Mutating a minibinder against SdhE

The target was the FAD assembly factor SdhE from a Gammaproteobacteria bacterium, possibly a single domain of it. Its site consisted mainly of helices and a loop near the N-terminus, offering several arginines, a tryptophan, leucines and acidic residues.

Target sequence: MERRLRWQCRRGLLELDLLLLRFVDEQYFTLDADNQQVFQALLKLPDQTLLSWVQGQEIPADEFKNIIINITQ

Starting binder, 92 residues: SVPASDVDALARELLELGRRESRRFQRVAEETRNPKLARELRIMIRRMAQFVANMLARADRADSPAEKARILESAIDHLEDFVQDGRDYFSQ

Modelled complex:
């Protein structure tokens, strides 16, 4: 599970990869099951969507707002 | 200050690392009977190639040899970790 999760974080975009991997290392395993599922769903979205959200160029969809805040802190 | 020859050596190191590991993962993709694994390995190879190209372009745009070297050293470190995560995932 952790190995697949880390692989899914590897998008080949340095800043995005580092933010996602830090979140996995520091926060993911402390989340409840519902919030873990939100993160897993986030990782299925296109790289440019994730990039635009973490860079503040678009407002995240409501279900992802809190997790994007935690990823970018 | 960092001489231009050091920057060139780091760029070559990044390129060689990317090419060597891409060839390694390509051989695994060709040898496996698992079509899902082969597809995932080809995606990884494409992402590694994109990462190397992006970091070389970023280093090219930097204003000083010291900043170019910093970018390339960070890229090499990141790519080594990327490769290790792939090896850990795909070796199970």
């Amino acid at each position: 599970m952790e190995r697949r999760l880390r692989w899914q974080c590897r998008r080949g975009l340095l800043e995005l990869d580092l933010l996602l991997l830090r979140f996995v290392d520091e926060q993911y395993f402390t989340l409840d099951a519902d919030n873990q599922q939100v993160f897993q769903a986030l990782l299925k979205l296109p790289d440019q969507t994730l990039l635009s959200w973490v860079q503040g160029q678009e407002i995240p969809a409501d279900e992802f707002k809190n997790i994007i805040i935690n990823i970018t802190q | 200050s960092v001489p231009a020859s050091d920057v060139d050596a780091l760029a070559r190191e990044l390129l060689e690392l990317g090419r060597r590991e891409s060839r390694r993962f390509q051989r695994v993709a060709e040898e496996t009977r698992n079509p899902k694994l082969a597809r995932e390995l080809r995606i990884m190879i494409r992402r590694m190639a994109q990462f190397v190209a992006n970091m070389l372009a970023r280093a090219d745009r930097a204003d000083s040899p010291a900043e170019k070297a910093r970018i390339l050293e960070s890229a090499i470190d990141h790519l080594e970790d990327f490769v290790q995560d792939g090896r850990d995932y795909f070796s199970q």

The binder faced the site with helices 2 and 3. All structures and binding effects were predictions from evaluating computer-built complexes, not measurements. Each round mutated the best design so far, called the parent, and was compared with it.

Round 1 made S74->R and F90->M in binder helix 3. S74 had no steady target contact, while F90 lay against target W7. The pair was predicted to be helpful and was kept. R74 grazed target L14 and L18, and M90 had no steady contact. Binder E40 gained a salt bridge to target R4, and binder L41 met W7, so helix 2 may have settled more favorably, though neither mutation was tested alone.

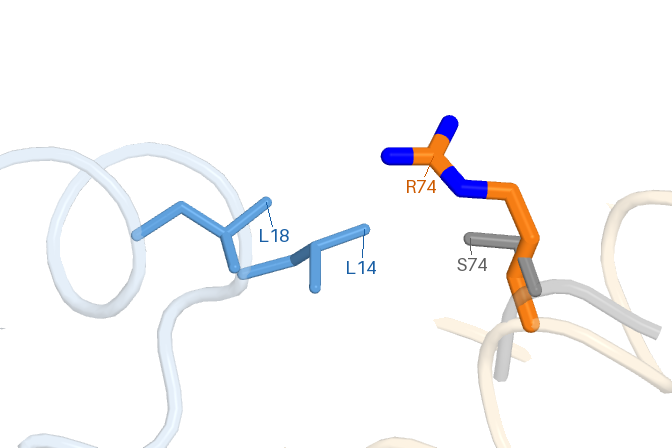
S74->R beside target L14 and L18, with the old side chain gray, the new one orange and target residues blue. These views use one predicted model apiece and draw its polar contacts as dashes; the text goes by what most predictions agree on, which may be fewer bonds.

Round 2 combined F51->V in helix 2 with F82->Y in helix 3. F51 had covered target G12 and L14, and F82 had rested on target R10. The prediction was strongly harmful, and no reliable bound arrangement emerged. Valine may have been too short to cover the patch, or the added hydroxyl may have fitted poorly.

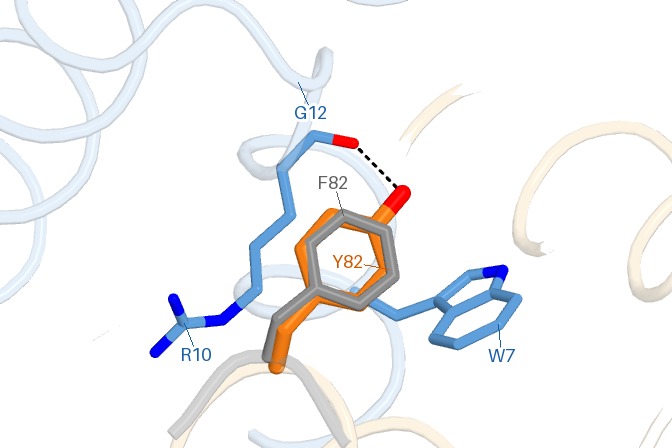
F82->Y with target W7, R10 and G12.

Round 3 tried L41->N in helix 2 and D81->E in helix 3. L41 had contacted target W7, and D81 had just reached target R10. Together they were predicted to be harmless but no better, so the parent stayed. N41 lost the tryptophan contact, while the longer E81 formed a salt bridge with R10. The loss and gain may have cancelled.

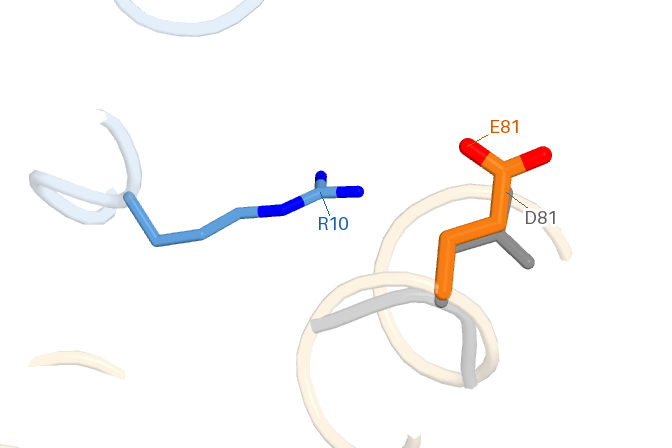
D81->E with target R10.

Round 4 changed the same leucine on target W7 by itself, L41->I. Predicted binding was essentially unchanged, and the mutation was not kept. Isoleucine still met W7, probably because it is similarly sized and nonpolar. Binder N54 gained a hydrogen bond to the target G12 backbone without evident benefit.

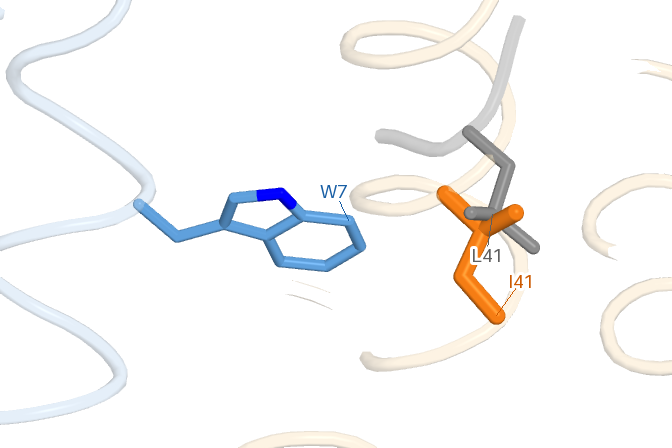
L41->I with target W7.

Round 5 paired R47->E with F51->Y in helix 2. Binder R47 had formed a salt bridge with target D47 and lain against target R11 despite their like charges; F51 had covered target G12 and L14. This was predicted to be very harmful, leaving the binder without a dependable placement. Glutamate may have repelled D47, and the tyrosine hydroxyl may have crowded the loop.

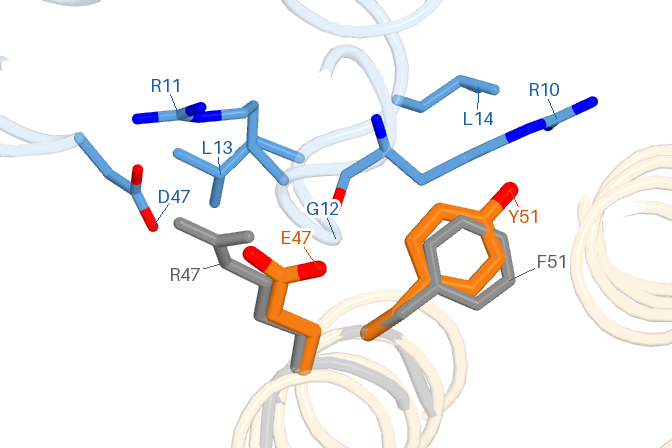
R47->E and F51->Y laid onto the parent's pose, with target R10 through L14 and D47.

Round 6 made D85->W in helix 3, replacing an aspartate that formed salt bridges with target R6 and R10. Severe harm was predicted, and the complex could not be modelled with confidence. A bulky neutral ring was presumably a poor substitute for a carboxylate between arginines.

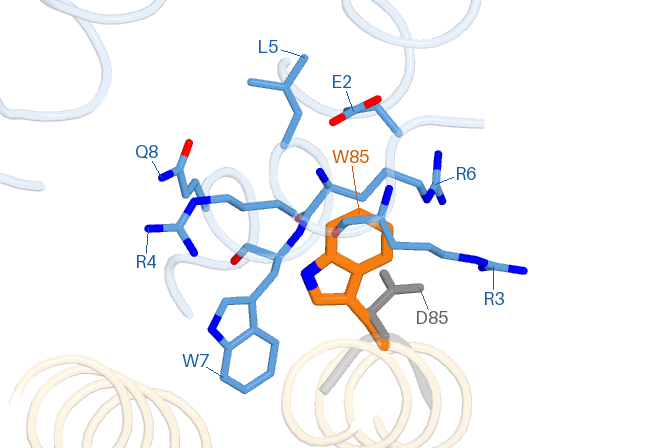
D85->W laid onto the parent's pose, with target E2 through Q8.

Round 7 tested H78->N in helix 3. The histidine had hydrogen-bonded to target R10 and D17 and nestled against L14, D17 and L18. The mutation was predicted to be harmful. N78 retained only the L14 contact, suggesting that the smaller amide could not span both polar and nonpolar partners. A new hydrogen bond from binder S91 to target R3 did not compensate.

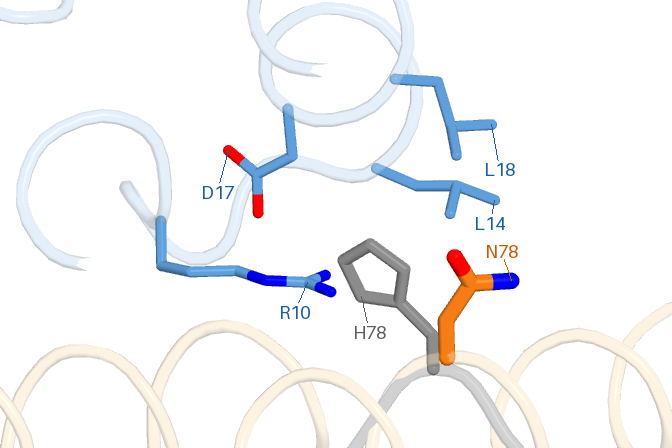
H78->N with target R10, L14, D17 and L18.

Round 8 made R47->T, replacing the arginine that touched target R11 and paired with target D47. The predicted effect was strongly harmful, with no trustworthy binding geometry. Since neutral threonine fared badly, as had the glutamate-containing pair, arginine's reach and positive charge probably mattered.

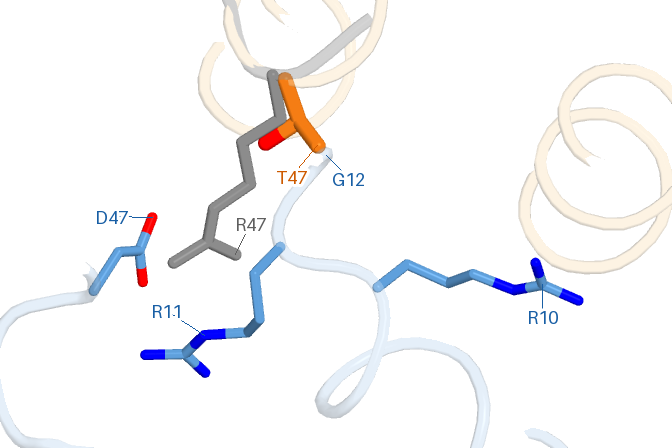
R47->T laid onto the parent's pose, with target R10, R11, G12 and D47.

Round 9 joined A4->R in binder helix 1 with D81->S. A4 had no steady target contact, and D81 had brushed target R10. Predicted to be helpful, both mutations entered the parent. Binder R4 also made no lasting contact, while S81 hydrogen-bonded to R10. A short polar group may have suited this spot better than the glutamate of round 3, but neither substitution at 81 was isolated.

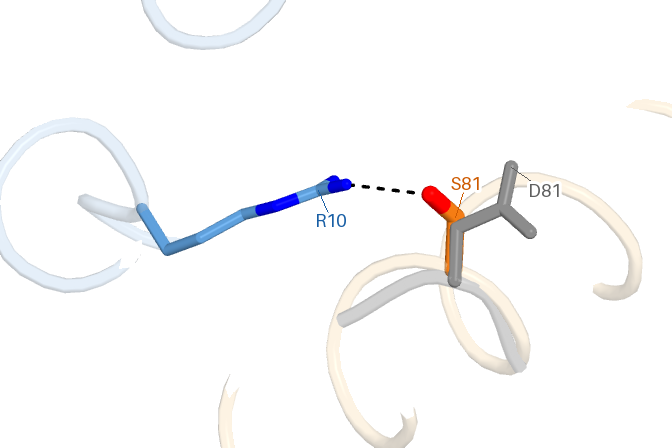
D81->S with target R10.

Round 10 made M44->G in helix 2, removing a side chain that lay against target W7 and R10. This was predicted to be very helpful and was carried forward. G44 only grazed W7, but backbone hydrogen bonds appeared between binder E40 and target W7 and between binder D88 and target R3. Hydrogen bonds from binder R47 to the target R10 backbone and from binder Y89 to target R4 were lost. Glycine usually costs helix stability, but here the space may have let the helices sit closer around W7.

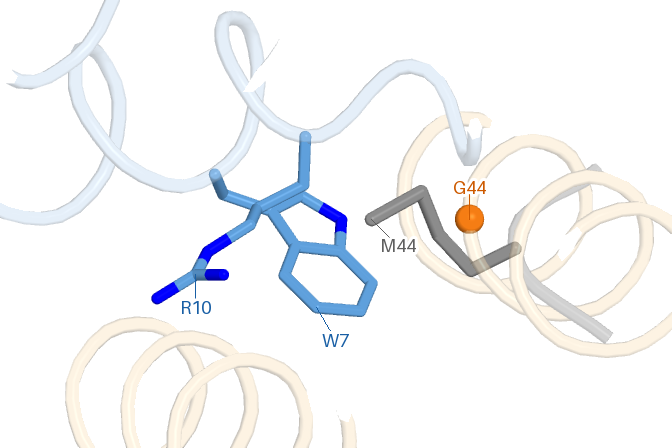
M44->G with target W7 and R10.

Round 11 tried D88->N in helix 3, where the aspartate touched target R3 and shared a backbone hydrogen bond with it. The change was predicted to be harmless, with no gain, and was dropped. Asparagine kept both contacts, suggesting that the charge mattered little.

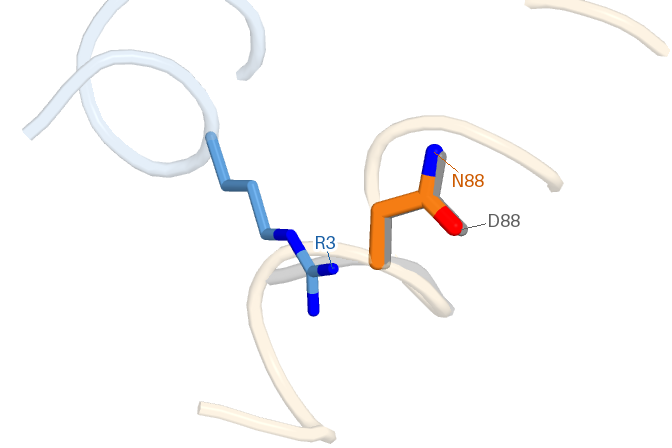
D88->N with target R3.

Round 12 made R74->K, at a residue lightly touching target L14 and L18. The prediction was neutral, so arginine stayed. Lysine rested against L14, and either long, positive side chain seemed to serve.

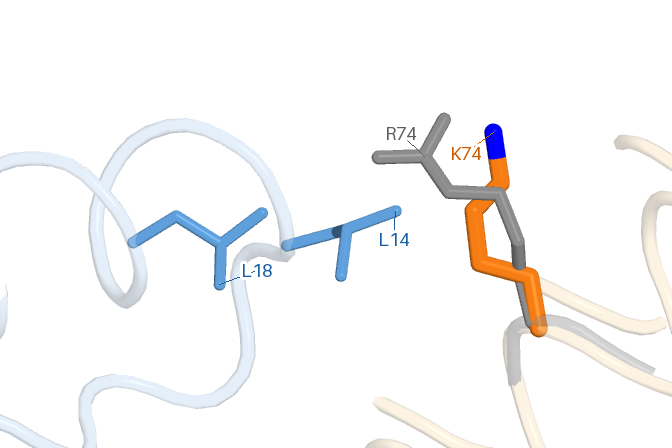
R74->K with target L14 and L18.

Round 13 combined E40->Y and M48->H in helix 2. E40 had held the salt bridge to target R4 and the backbone hydrogen bond to target W7, which M48 brushed. The pair was predicted to be highly harmful. Y40 kept the backbone bond and lay against target R4 and Q8, but the salt bridge was gone, and H48 had no steady contact. The lost charge pair or the more polar residue at 48 could have been responsible.

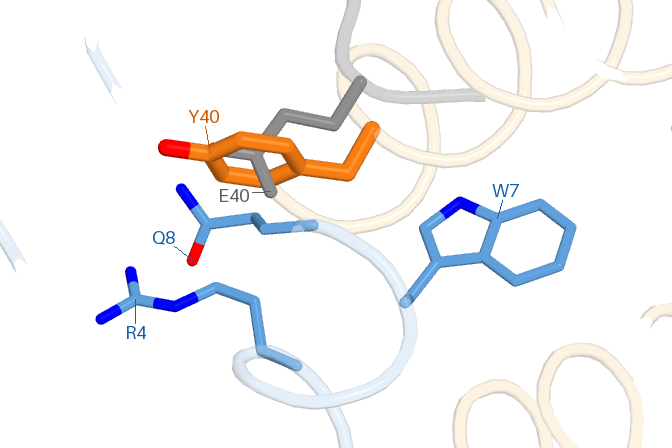
E40->Y with target R4, W7 and Q8.

Round 14 made R47->T and D85->G, replacing the salt-bridge partners of target D47 and of target R6 and R10, respectively. A large harmful effect was predicted, with no convincing docked structure. This agreed with earlier rounds at both positions and probably reflected the missing charge pairs.

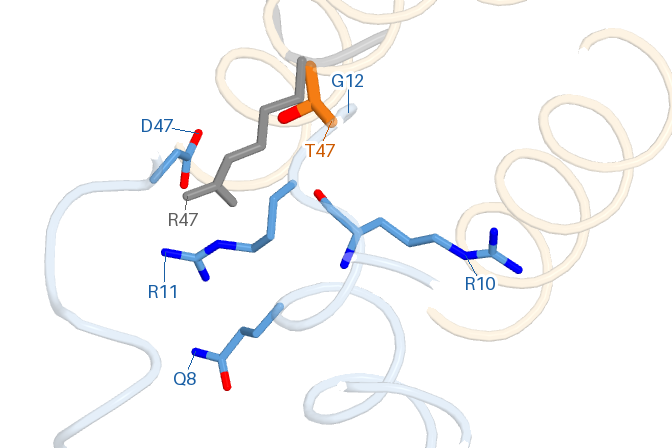
R47->T laid onto the parent's pose, with target Q8, R10, R11, G12 and D47.

Round 15 tested G86->V in helix 3, where glycine had scarcely reached target W7. It was predicted to be very harmful. Valine contacted W7, but binder F25 and L41 lost their packing with that residue, and binder E40 lost its backbone hydrogen bond to it. The branched side chain probably occupied room the tryptophan needed.

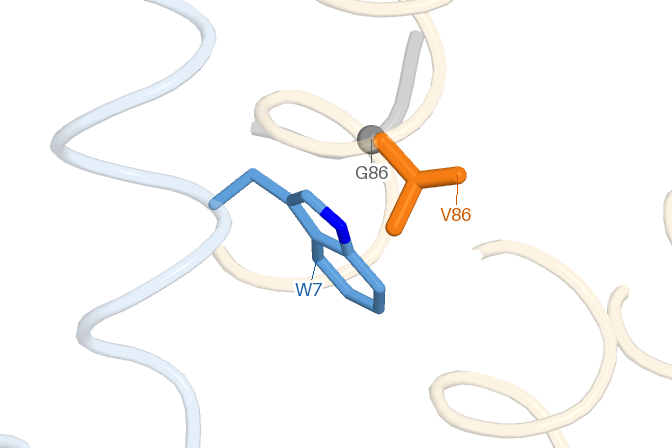
G86->V with target W7.

Round 16 paired D85->N with D88->Q. D85 had bridged target R6 and R10, and D88 had contacted target R3. The predicted harm was large. Q88 preserved the R3 contacts, whereas N85 made only a hydrogen bond to R10; binder E40 gained one to target Q8. Because an amide at 88 had been tolerated in round 11, losing the charge at 85 was the likelier cause.

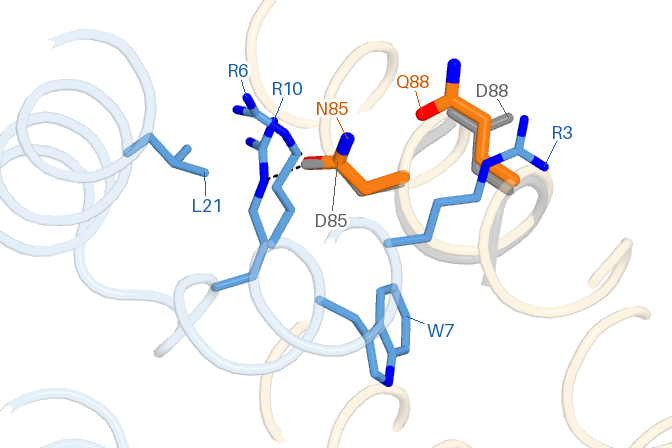
D85->N and D88->Q with target R3, R6, W7, R10 and L21.

The best design was the parent from round 10, carrying A4->R, M44->G, S74->R, D81->S and F90->M. Its interface was confidently modelled, and it was predicted to bind far better than the start.

Final binder: SVPRSDVDALARELLELGRRESRRFQRVAEETRNPKLARELRIGIRRMAQFVANMLARADRADSPAEKARILERAIDHLESFVQDGRDYMSQ

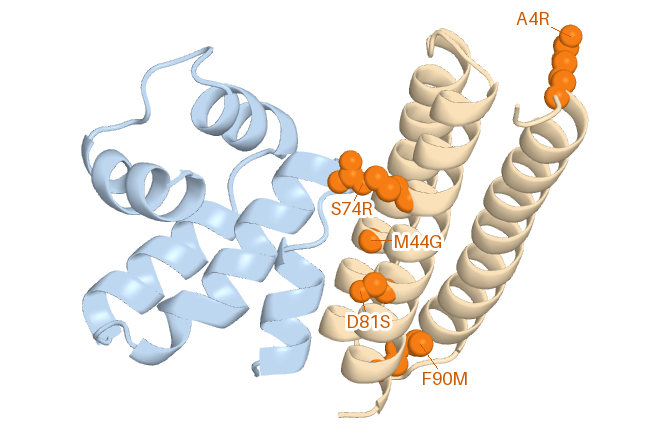
The final complex, with the target pale blue, the binder pale orange and side chains that differ from the start as orange spheres.

Overall, the predictions favored a binder that left room for target W7, with glycine at 44 and 86 and the nonpolar or aromatic F25, L41, F82 and Y89 around it. They favored matched charges: aspartate at 85 for target R6 and R10, arginine at 47 for target D47 and, less certainly, glutamate at 40 for target R4. Histidine was preferred at 78, linking target R10 and D17 with the nearby leucines. Binder F51 covered target G12 and L14, and binder S81 bonded to R10, though neither position was varied alone. Positions 41, 74 and 88 tolerated conservative swaps. The changes to avoid were bulk at 44 or 86, loss of charge at 47 or 85, and a smaller side chain at 78.